The target is a GP-PDE domain-containing protein from Hyphomonadaceae, and the sequence used may be just one domain of it. The site lies near the C-terminal end of that sequence, where two helices and their adjoining loops form a largely hydrophobic surface.

Target sequence: MAQAFTLTDFVYAHRGLWSGHTTPENTMAAFEAAAQYGLGMEFDIRPDLDGNLVVFHDDTLDRLAGRPDRVEDLTSDDLQDIMVAGSHRLPTFERLLAKWPHKLPLLTEMKLDGRTDPADLGRRTGDLLQNYAGRAAAMSFSEDAVRALPSDVTRGQLIGPSHKIGRSEFETILQRALSDEIDYIAINIADVDGIRRHVPENLPVVCWTVRTLDEVRRSVHENVAIIFEHLAPGLVSAYALP

The starting design was a helical minibinder of 67 residues: MTEAERLAVQAREKYQRLKRIADSGDDGDDAKREKRRLRAEILDIVTALERFGYTQEQILAVMQARD

Backbone model:
């Protein structure tokens, strides 16, 4: 049973607390660094060819591992030997859940590249989170993946920036999420100003990706939790909670 | 002392107060309101220090300094 938590009581390190090649994004090292500062964490999962969930942001291994392969085309055995920045293994979602401190929250982004049924990804993610004893949520831009999560899993709807998808589409996604009794929304930093006027007072909101002190200030003033990068983690843990 | 140094002292004092409340375990409404006020004030100060040319590492060192 996942442990209840208040979204806005934590600051979330985007893809862990990463820094270049020494501590790459979405690696156990980046996660350990975030945990040392008492931070929550946001990270990305994808299915491999066997349907097992790995922690990785991109569709392909090109940027981080120098391979052109799609993650979804490789087996778990193929992936276990892939190195990020030459020395870091791709975490499995199960390994992350086994190692992560239960008192710190995880925000799990479910990623799709057009090959996996979104509902299947939602169900697989939900299966692991229903058996997890710590604090965790799952979210996606895919409404179908979010709908497929069990109702006892904390569910977030990611909504794309209104300047890219249009204000009308942003509002439509928001209203559908509210109809589906979503537990929180995750919005782009560009949409944070004035957001409290458009959402229920008690609906938690988190925003991404916060990279400046001004963006921290704007988020805190709107009672919005942050998913951040490129900020001193000791500072954000001190003042970046609403 | 300079304006930047005065702000740095204020940031440290407010950070220390925030930590004392957090360490006390008091999560009542008054404590939550006071922590929120302190965070907002700290954010104003650290933003001003950044404009004076402090790096985030320097601001952290100032806020965590003893004495």
């Amino acid at each position: 049973m996942a442990q209840a938590f208040t979204l806005t009581d934590f600051v979330y390190a985007h893809r862990g607390l990463w820094s270049g090649h020494t501590t790459p994004e979405n690696t156990m090292a980046a996660f350990e660094a975030a945990a040392q500062y008492g931070l929550g964490m946001e990270f990305d999962i994808r299915p491999d060819l066997d349907g097992n969930l790995v922690v990785f942001h991109d569709d392909t291994l090109d940027r981080l591992a120098g391979r052109p392969d799609r993650v979804e085309d490789l087996t778990s055995d193929d992936l276990q030997d892939i190195m990020v920045a030459g020395s870091h293994r791709l975490p499995t979602f199960e390994r992350l859940l086994a190692k992560w401190p239960h008192k710190l929250p995880l925000l799990t982004e479910m990623k799709l590249d057009g090959r996996t049924d979104p509902a299947d990804l939602g169900r697989r993610t939900g299966d692991l989170l229903q058996n997890y004893a710590g604090r965790a949520a799952a979210m996606s831009f895919s409404e179908d993946a979010v709908r497929a999560l069990p109702s006892d899993v904390t569910r977030g709807q990611l909504i794309g920036p209104s300047h890219k998808i249009g204000r009308s589409e942003f509002e439509t996604i928001l209203q559908r999420a509210l109809s589906d009794e979503i537990d929180y929304i995750a919005i782009n930093i560009a949409d944070v100003d004035g957001i409290r006027r458009h959402v229920p007072e008690n609906l938690p909101v988190v925003c991404w990706t916060v990279r400046t002190l001004d963006e921290v200030r704007r988020s805190v003033h709107e009672n919005v939790a942050i998913i951040f990068e490129h900020l001193a983690p000791g500072l954000v843990s001190a003042y970046a909670l609403p | 002392m300079t304006e930047a140094e005065r702000l740095a002292v204020q940031a440290r004092e407010k950070y220390q107060r925030l930590k004392r409340i957090a360490d006390s375990g008091d999560d009542g409404d008054d404590a939550k309101r006071e922590k929120r006020r302190l965070r907002a004030e700290i954010l104003d100060i650290v933003t001003a220090l950044e404009r004076f040319g402090y790096t985030q590492e320097q601001i952290l060192a100032v806020m965590q300094a003893r004495d």

All structures and binding outcomes here were computed, and none was checked by experiment. Residues numbered above 200 are the target's, and those up to 67 are the binder's. Each step made one or more swaps in the template, the best design so far, and they were carried forward only if the variant ranked higher.

At the outset, the binder's second helix lay against target L213, R217, Y239 and their neighbours. Its third helix met the target around L235, while its first touched A238.

## Step 1: D44N and L60Q

D44, in helix 2, formed a salt bridge with target R217, and L60, in helix 3, rested on G234 and L235. The predicted change in binding was a decrease. N44 only grazed R217, Q60 added a hydrogen bond to the G234 backbone, and the binder shifted. Losing the charge pair may have outweighed the new bond, though the two swaps were not separated.

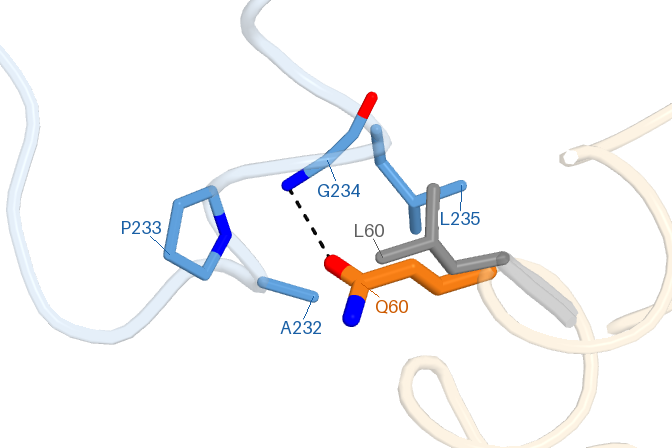
L60Q is shown with the old side chain in gray, the new one in orange, and target A232, P233, G234 and L235 in blue. Only one of the repeated predictions is pictured each time, with dashes for its possible hydrogen bonds; the text goes by what most predictions agree on, which may be fewer bonds.

## Step 2: A40L

A40, in helix 2, had no lasting contact with the target. With leucine there, the binder was predicted to bind about as strongly as before. L40 reached V220 and H221, but contacts elsewhere with L231, Y239 and P242 dropped away, perhaps cancelling the gain. Alanine stayed.

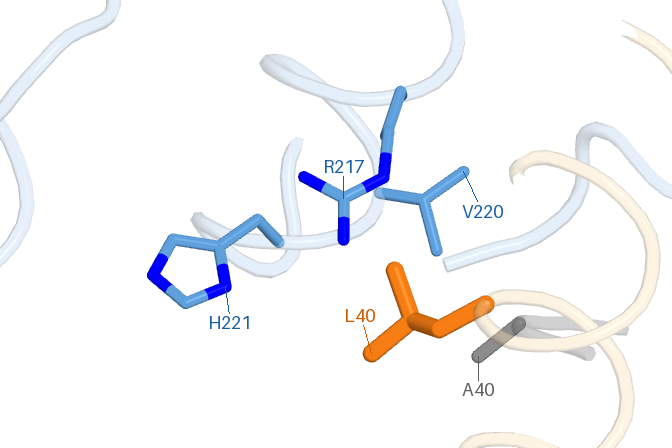
A40L is shown beside target R217, V220 and H221.

## Step 3: L43W, T47W and Q56L

In helix 2, L43 sat among V216, R217, V220 and Y239, while T47 brushed L213 and R217. Q56, in helix 3, touched L231, A232 and L235 and hydrogen-bonded to the A232 backbone. This variant was expected to bind more weakly than the template. It could not be placed reliably, so its contacts offered no explanation.

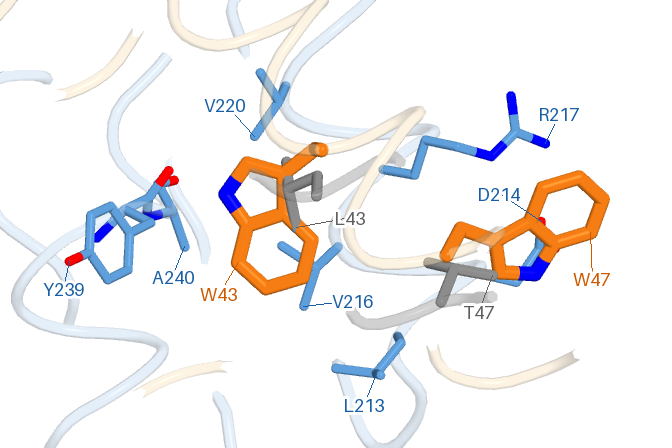
L43W and T47W are shown with target residues including L213, R217, V220 and Y239.

## Step 4: D44L

This swap replaced only the aspartate paired with target R217. The resulting predicted affinity trailed the template's. L44 found no lasting partner, and other contacts rearranged. As with asparagine in step 1, the negative charge was gone, suggesting that a carboxylate suited this spot beside the arginine.

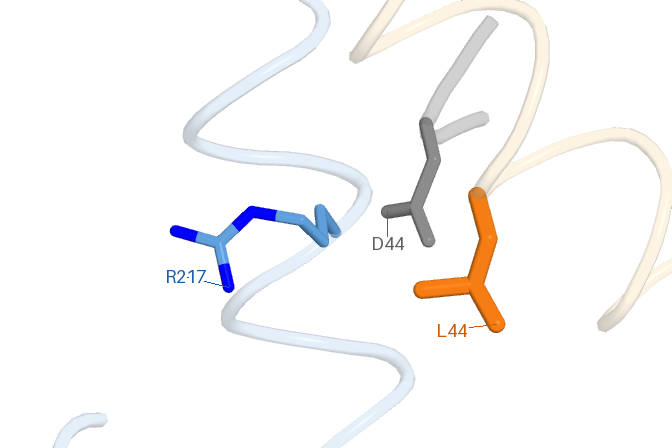
D44L is shown opposite target R217.

## Step 5: L43Y and Q56V

L43 occupied the patch between V216 and Y239, and Q56 held the A232 backbone. In the modelled complex, the pair of swaps sharply reduced affinity. No dependable pose emerged. Valine cannot make glutamine's side-chain hydrogen bond, and tyrosine's hydroxyl may have been awkward to bury, so either could have contributed.

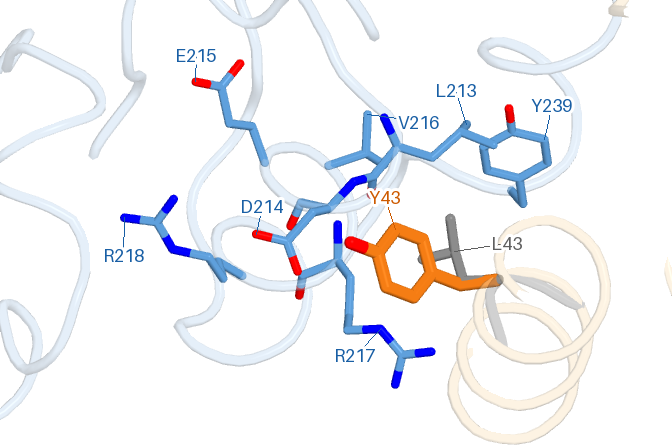
L43Y is overlaid on the template's pose, near target L213, V216, R217 and Y239.

## Step 6: R39H, Q56I and L60F

R39, in helix 2, lay along Y239 and L241 and hydrogen-bonded to the P242 backbone, while Q56 and L60 both touched L235. With these swaps, predicted affinity fell steeply. The binder's position became uncertain. Histidine's shorter reach and isoleucine's lack of a polar group may have cost both bonds to the target backbone.

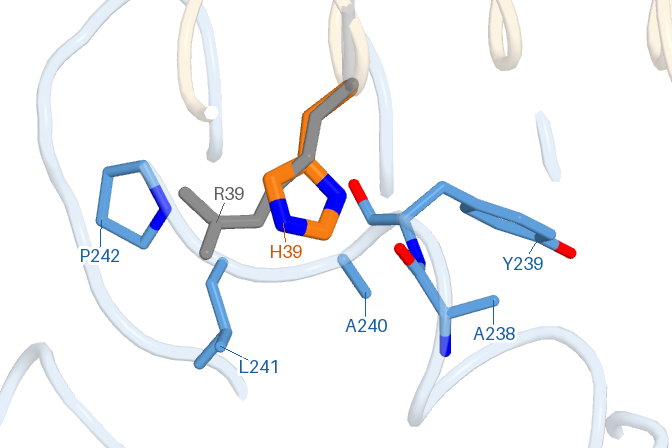
R39H is overlaid on the template's pose, beside target A238 through P242.

## Step 7: T47I, Q56I and L60F

T47 only skimmed L213 and R217, whereas Q56 and L60 held helix 3 against the stretch from L231 to L235. The computed result was a large decrease in binding, without a trustworthy pose. R39 was intact this time, which cast suspicion on the helix 3 swaps shared with step 6.

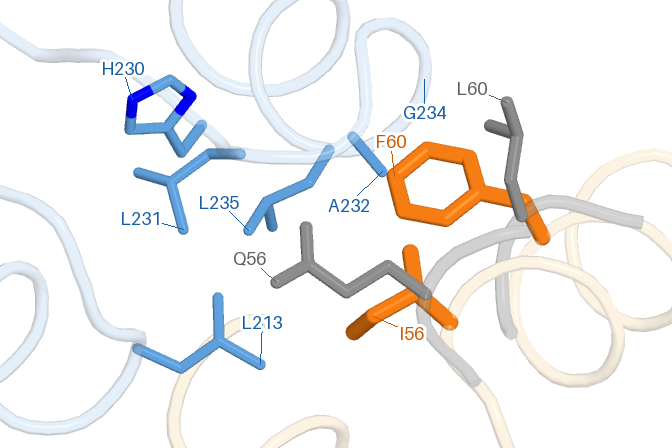
Q56I and L60F are shown near target L213, L231, A232, G234 and L235.

## Step 8: E50L

E50, in helix 2, leaned on target L213. Given leucine instead, the binder was predicted to bind less strongly. Its placement was too uncertain to reveal why. A hydrophobic neighbour was evidently not enough to favor leucine over glutamate.

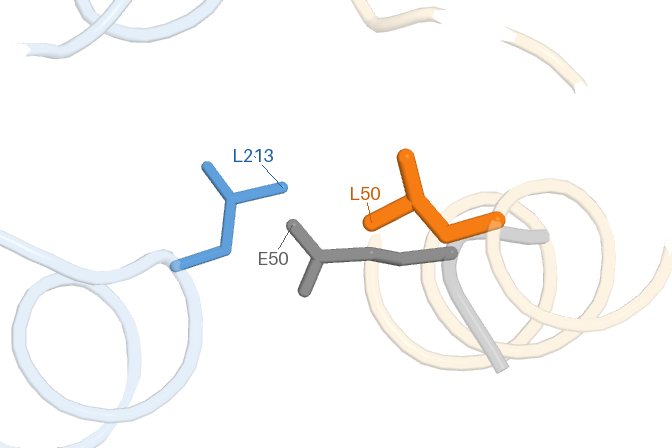
E50L is shown next to target L213.

## Step 9: Q56D

Here Q56, with its hydrogen bond to the A232 backbone, was changed alone. Binding was expected to be far weaker than the template's, and no reliable pose was found. Aspartate is shorter, charged and unable to donate a side-chain hydrogen bond. Leucine, valine and isoleucine also lack a donor, so a need for glutamine's reach and amide would fit every variant tried here.

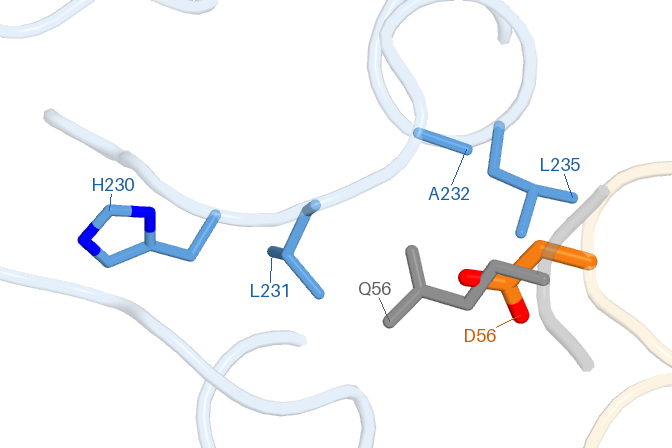
Q56D is shown with target H230, L231, A232 and L235.

## Step 10: R36F

R36, in helix 2, touched the target's last residue, P242. The predicted affinity with phenylalanine exceeded the template's, and R36F was carried forward.

F36 lay against N223 instead. K19 and A22 in helix 1 now met L241, and K35 bonded to the P242 backbone, while R39 let go of L241 and P242 and D44 lost its salt bridge. The benefit may have come from this wider resettling as much as from the ring itself.

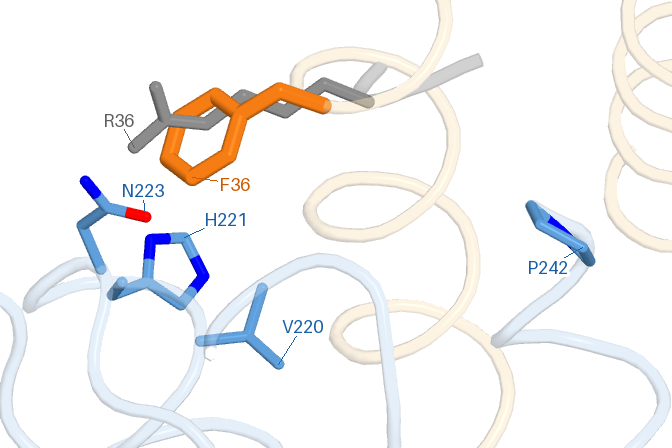
R36F is shown with target V220, H221, N223 and P242.

## Step 11: A22T and I59V

A22 rested on L241, and I59, in helix 3, made glancing contact with L213 and L235. In the model, these swaps greatly reduced affinity and left the pose unresolved. Threonine's branched side chain may have suited helix 1 poorly, or valine may have left a gap beside helix 3.

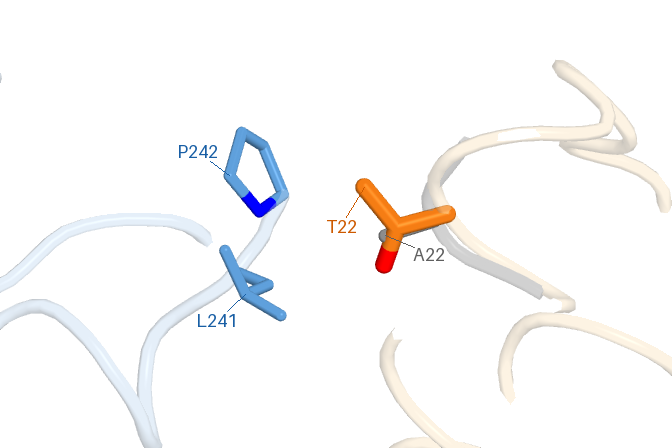
A22T is overlaid on the template's pose, near target L241 and P242.

## Step 12: A22S

The same alanine, against L241, became serine. Predicted affinity rose, and A22S joined the template. S22 kept the L241 contact and added a hydrogen bond to the P242 backbone. Serine was probably small enough to fit while offering a hydroxyl to the target's exposed main chain.

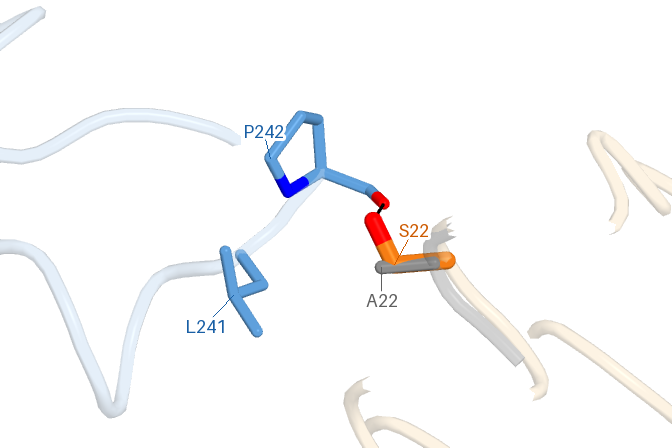
A22S is shown beside target L241 and P242.

## Step 13: D27N and L43W

D27, in a binder loop, had no regular target partner, while L43 touched V216, R217 and Y239. The predicted change in binding was an increase, and both swaps were kept.

N27 remained out of contact. W43 retained leucine's partners and added L213 and V220. F36 and A40 gained H221, although I59 and M63 left L235. The broad indole ring plausibly covered the hydrophobic patch more fully, but it was never tested without D27N. In hindsight, the loss in step 3 may have come from the swaps accompanying L43W.

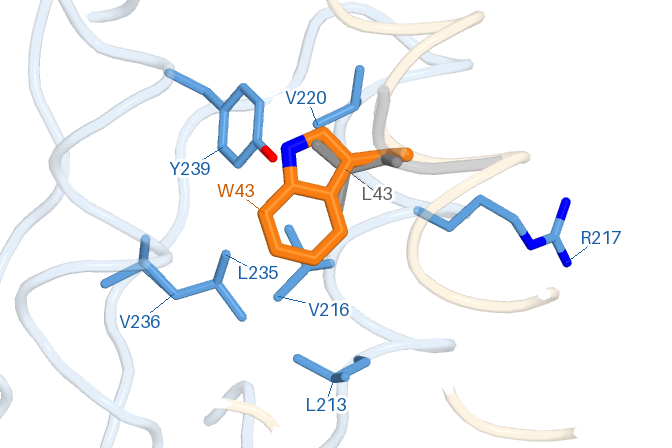
L43W is shown among target L213, V216, R217, V220, L235, V236 and Y239.

## Step 14: S22L and L60N

S22 now touched L241 and bonded to its backbone, and L60 still covered G234 and L235. So edited, the binder was predicted to bind far less strongly, with no convincing pose. Leucine may have been too bulky at 22, while asparagine, like glutamine earlier, put a polar amide against the nonpolar L235.

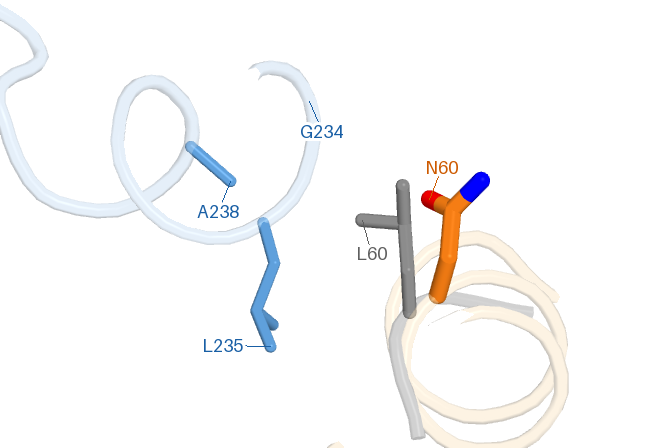
L60N is overlaid on the template's pose, near target G234, L235 and A238.

## Step 15: T47V

By now T47 sat against L213 and R217. With valine, expected binding was roughly on par with the template's, so threonine stayed. V47 kept both contacts and added D214. The two side chains have nearly the same shape, which suggests that the hydroxyl mattered little.

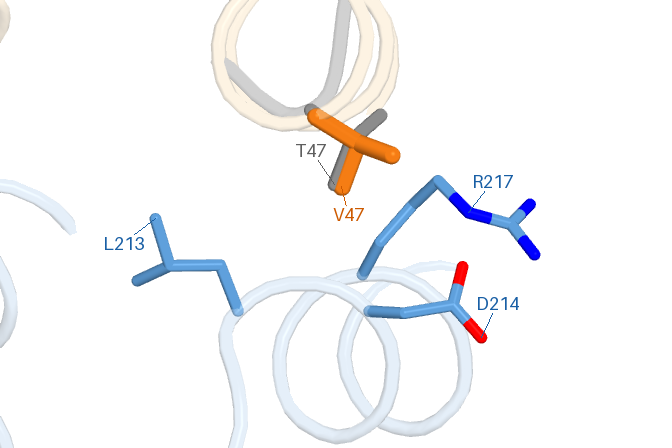
T47V is shown with target L213, D214 and R217.

## Step 16: A11I, T47V and V62A

Neither A11 in helix 1 nor V62 in helix 3 engaged the target, while T47 touched L213 and R217. The computed affinity of this variant surpassed the template's, and all three swaps were adopted.

V47 again added D214, and I11 and A62 stayed off the interface. L18 gained L241, and R39 met Y239 as I42 and M63 left it. Since T47V alone had been neutral, the other swaps may have adjusted how the binder's helices fitted together, though the contacts did not establish this.

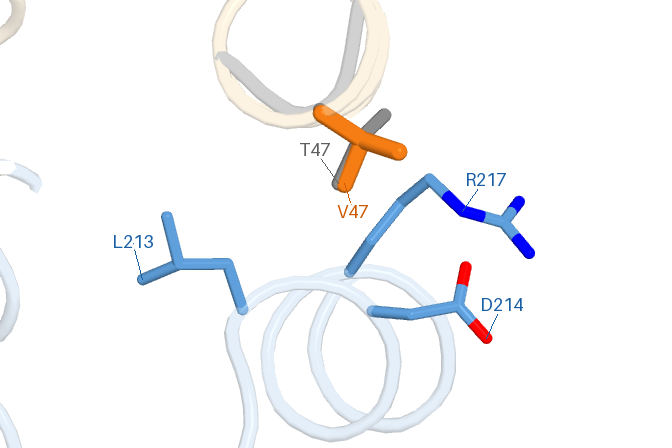
T47V is shown in this variant beside target L213, D214 and R217.

## Step 17: D44L, V46M and I59L

D44 had regained its salt bridge with R217 and also hydrogen-bonded to H221. V46, in helix 2, touched L213, and I59 touched L235. Together the swaps lowered the modelled affinity.

L44 lost both partners, M46 moved to Y239, and L59 stayed on L235. Helix 1 traded contacts with L241 for P242. Given step 4, removing the aspartate was a likely contributor.

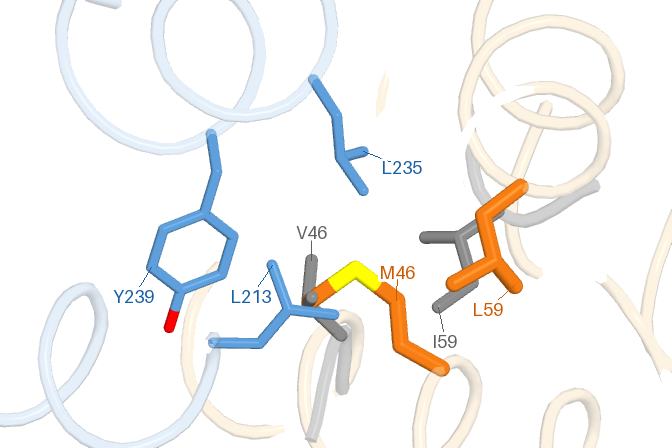
V46M and I59L are shown with target L213, L235 and Y239.

## Step 18: K35L, F36N and W43I

In helix 2, K35 bonded to the P242 backbone, F36 lay on H221 and N223, and W43 spanned both target helices. With these swaps, predicted affinity fell, and the template stood.

L35 and N36 made no lasting contacts, and I43 reached only V216, R217 and V220. K19 and S22 also left L241. The smaller side chains probably covered too little of the site, though their separate effects were unknown.

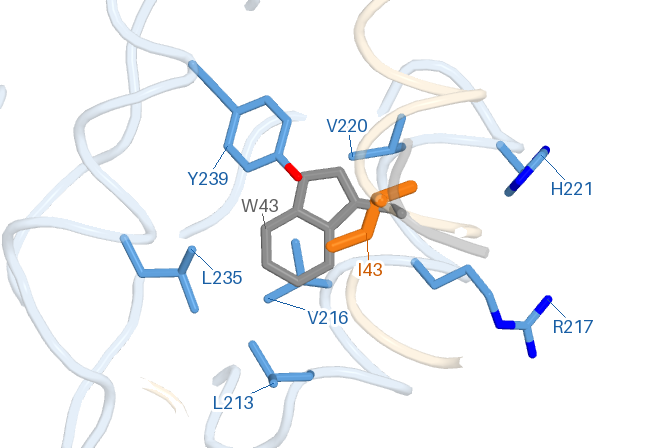
W43I is shown among target L213, V216, R217, V220, H221, L235 and Y239.

## The final design and what the target favors

The best design came from step 16 and ranked far above the start in predicted binding, with a confidently modelled interface. It carried A11I, A22S, D27N, R36F, L43W, T47V and V62A.

Final sequence: MTEAERLAVQIREKYQRLKRISDSGDNGDDAKREKFRLRAEIWDIVVALERFGYTQEQILAAMQARD

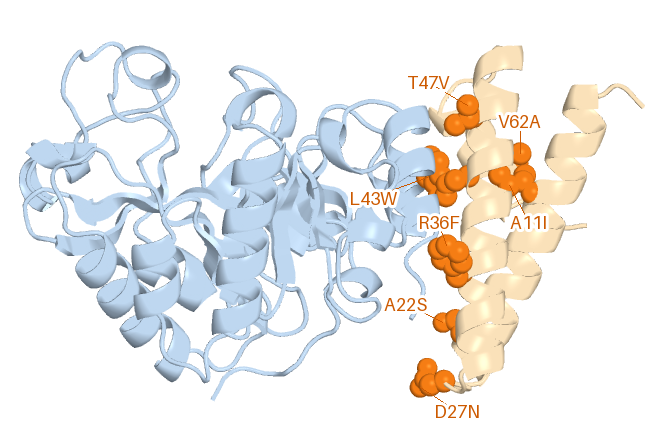
The whole final complex is shown with the target in pale blue, the binder in pale orange, and side chains that differ from the start as orange spheres.

The predictions favored a hydrophobic centre with well-placed polar groups around it. At binder position 43, that meant tryptophan reaching from target L213, V216 and V220 across to L235, V236 and Y239. Glutamine was preferred at 56, bonding to the A232 backbone, and aspartate at 44, facing R217 and H221. Toward the edge, the models favored phenylalanine at 36 against H221 and N223, and a small serine at 22 beside L241, although serine's hydrogen bond did not persist in the final model.

The best design also kept K35 and R39 bonded to the backbone of the target's tail, and I59 and L60 against L235, though these were only ever changed alongside other positions. Position 47 accepted threonine or valine.

The predictions argued most clearly against replacing Q56, removing the charge at 44, or putting leucine at 50. More tentatively, they disfavored bulkier residues at 22 and polar ones at 60. Adding hydrophobic side chains was not enough in itself, especially where they displaced a polar contact.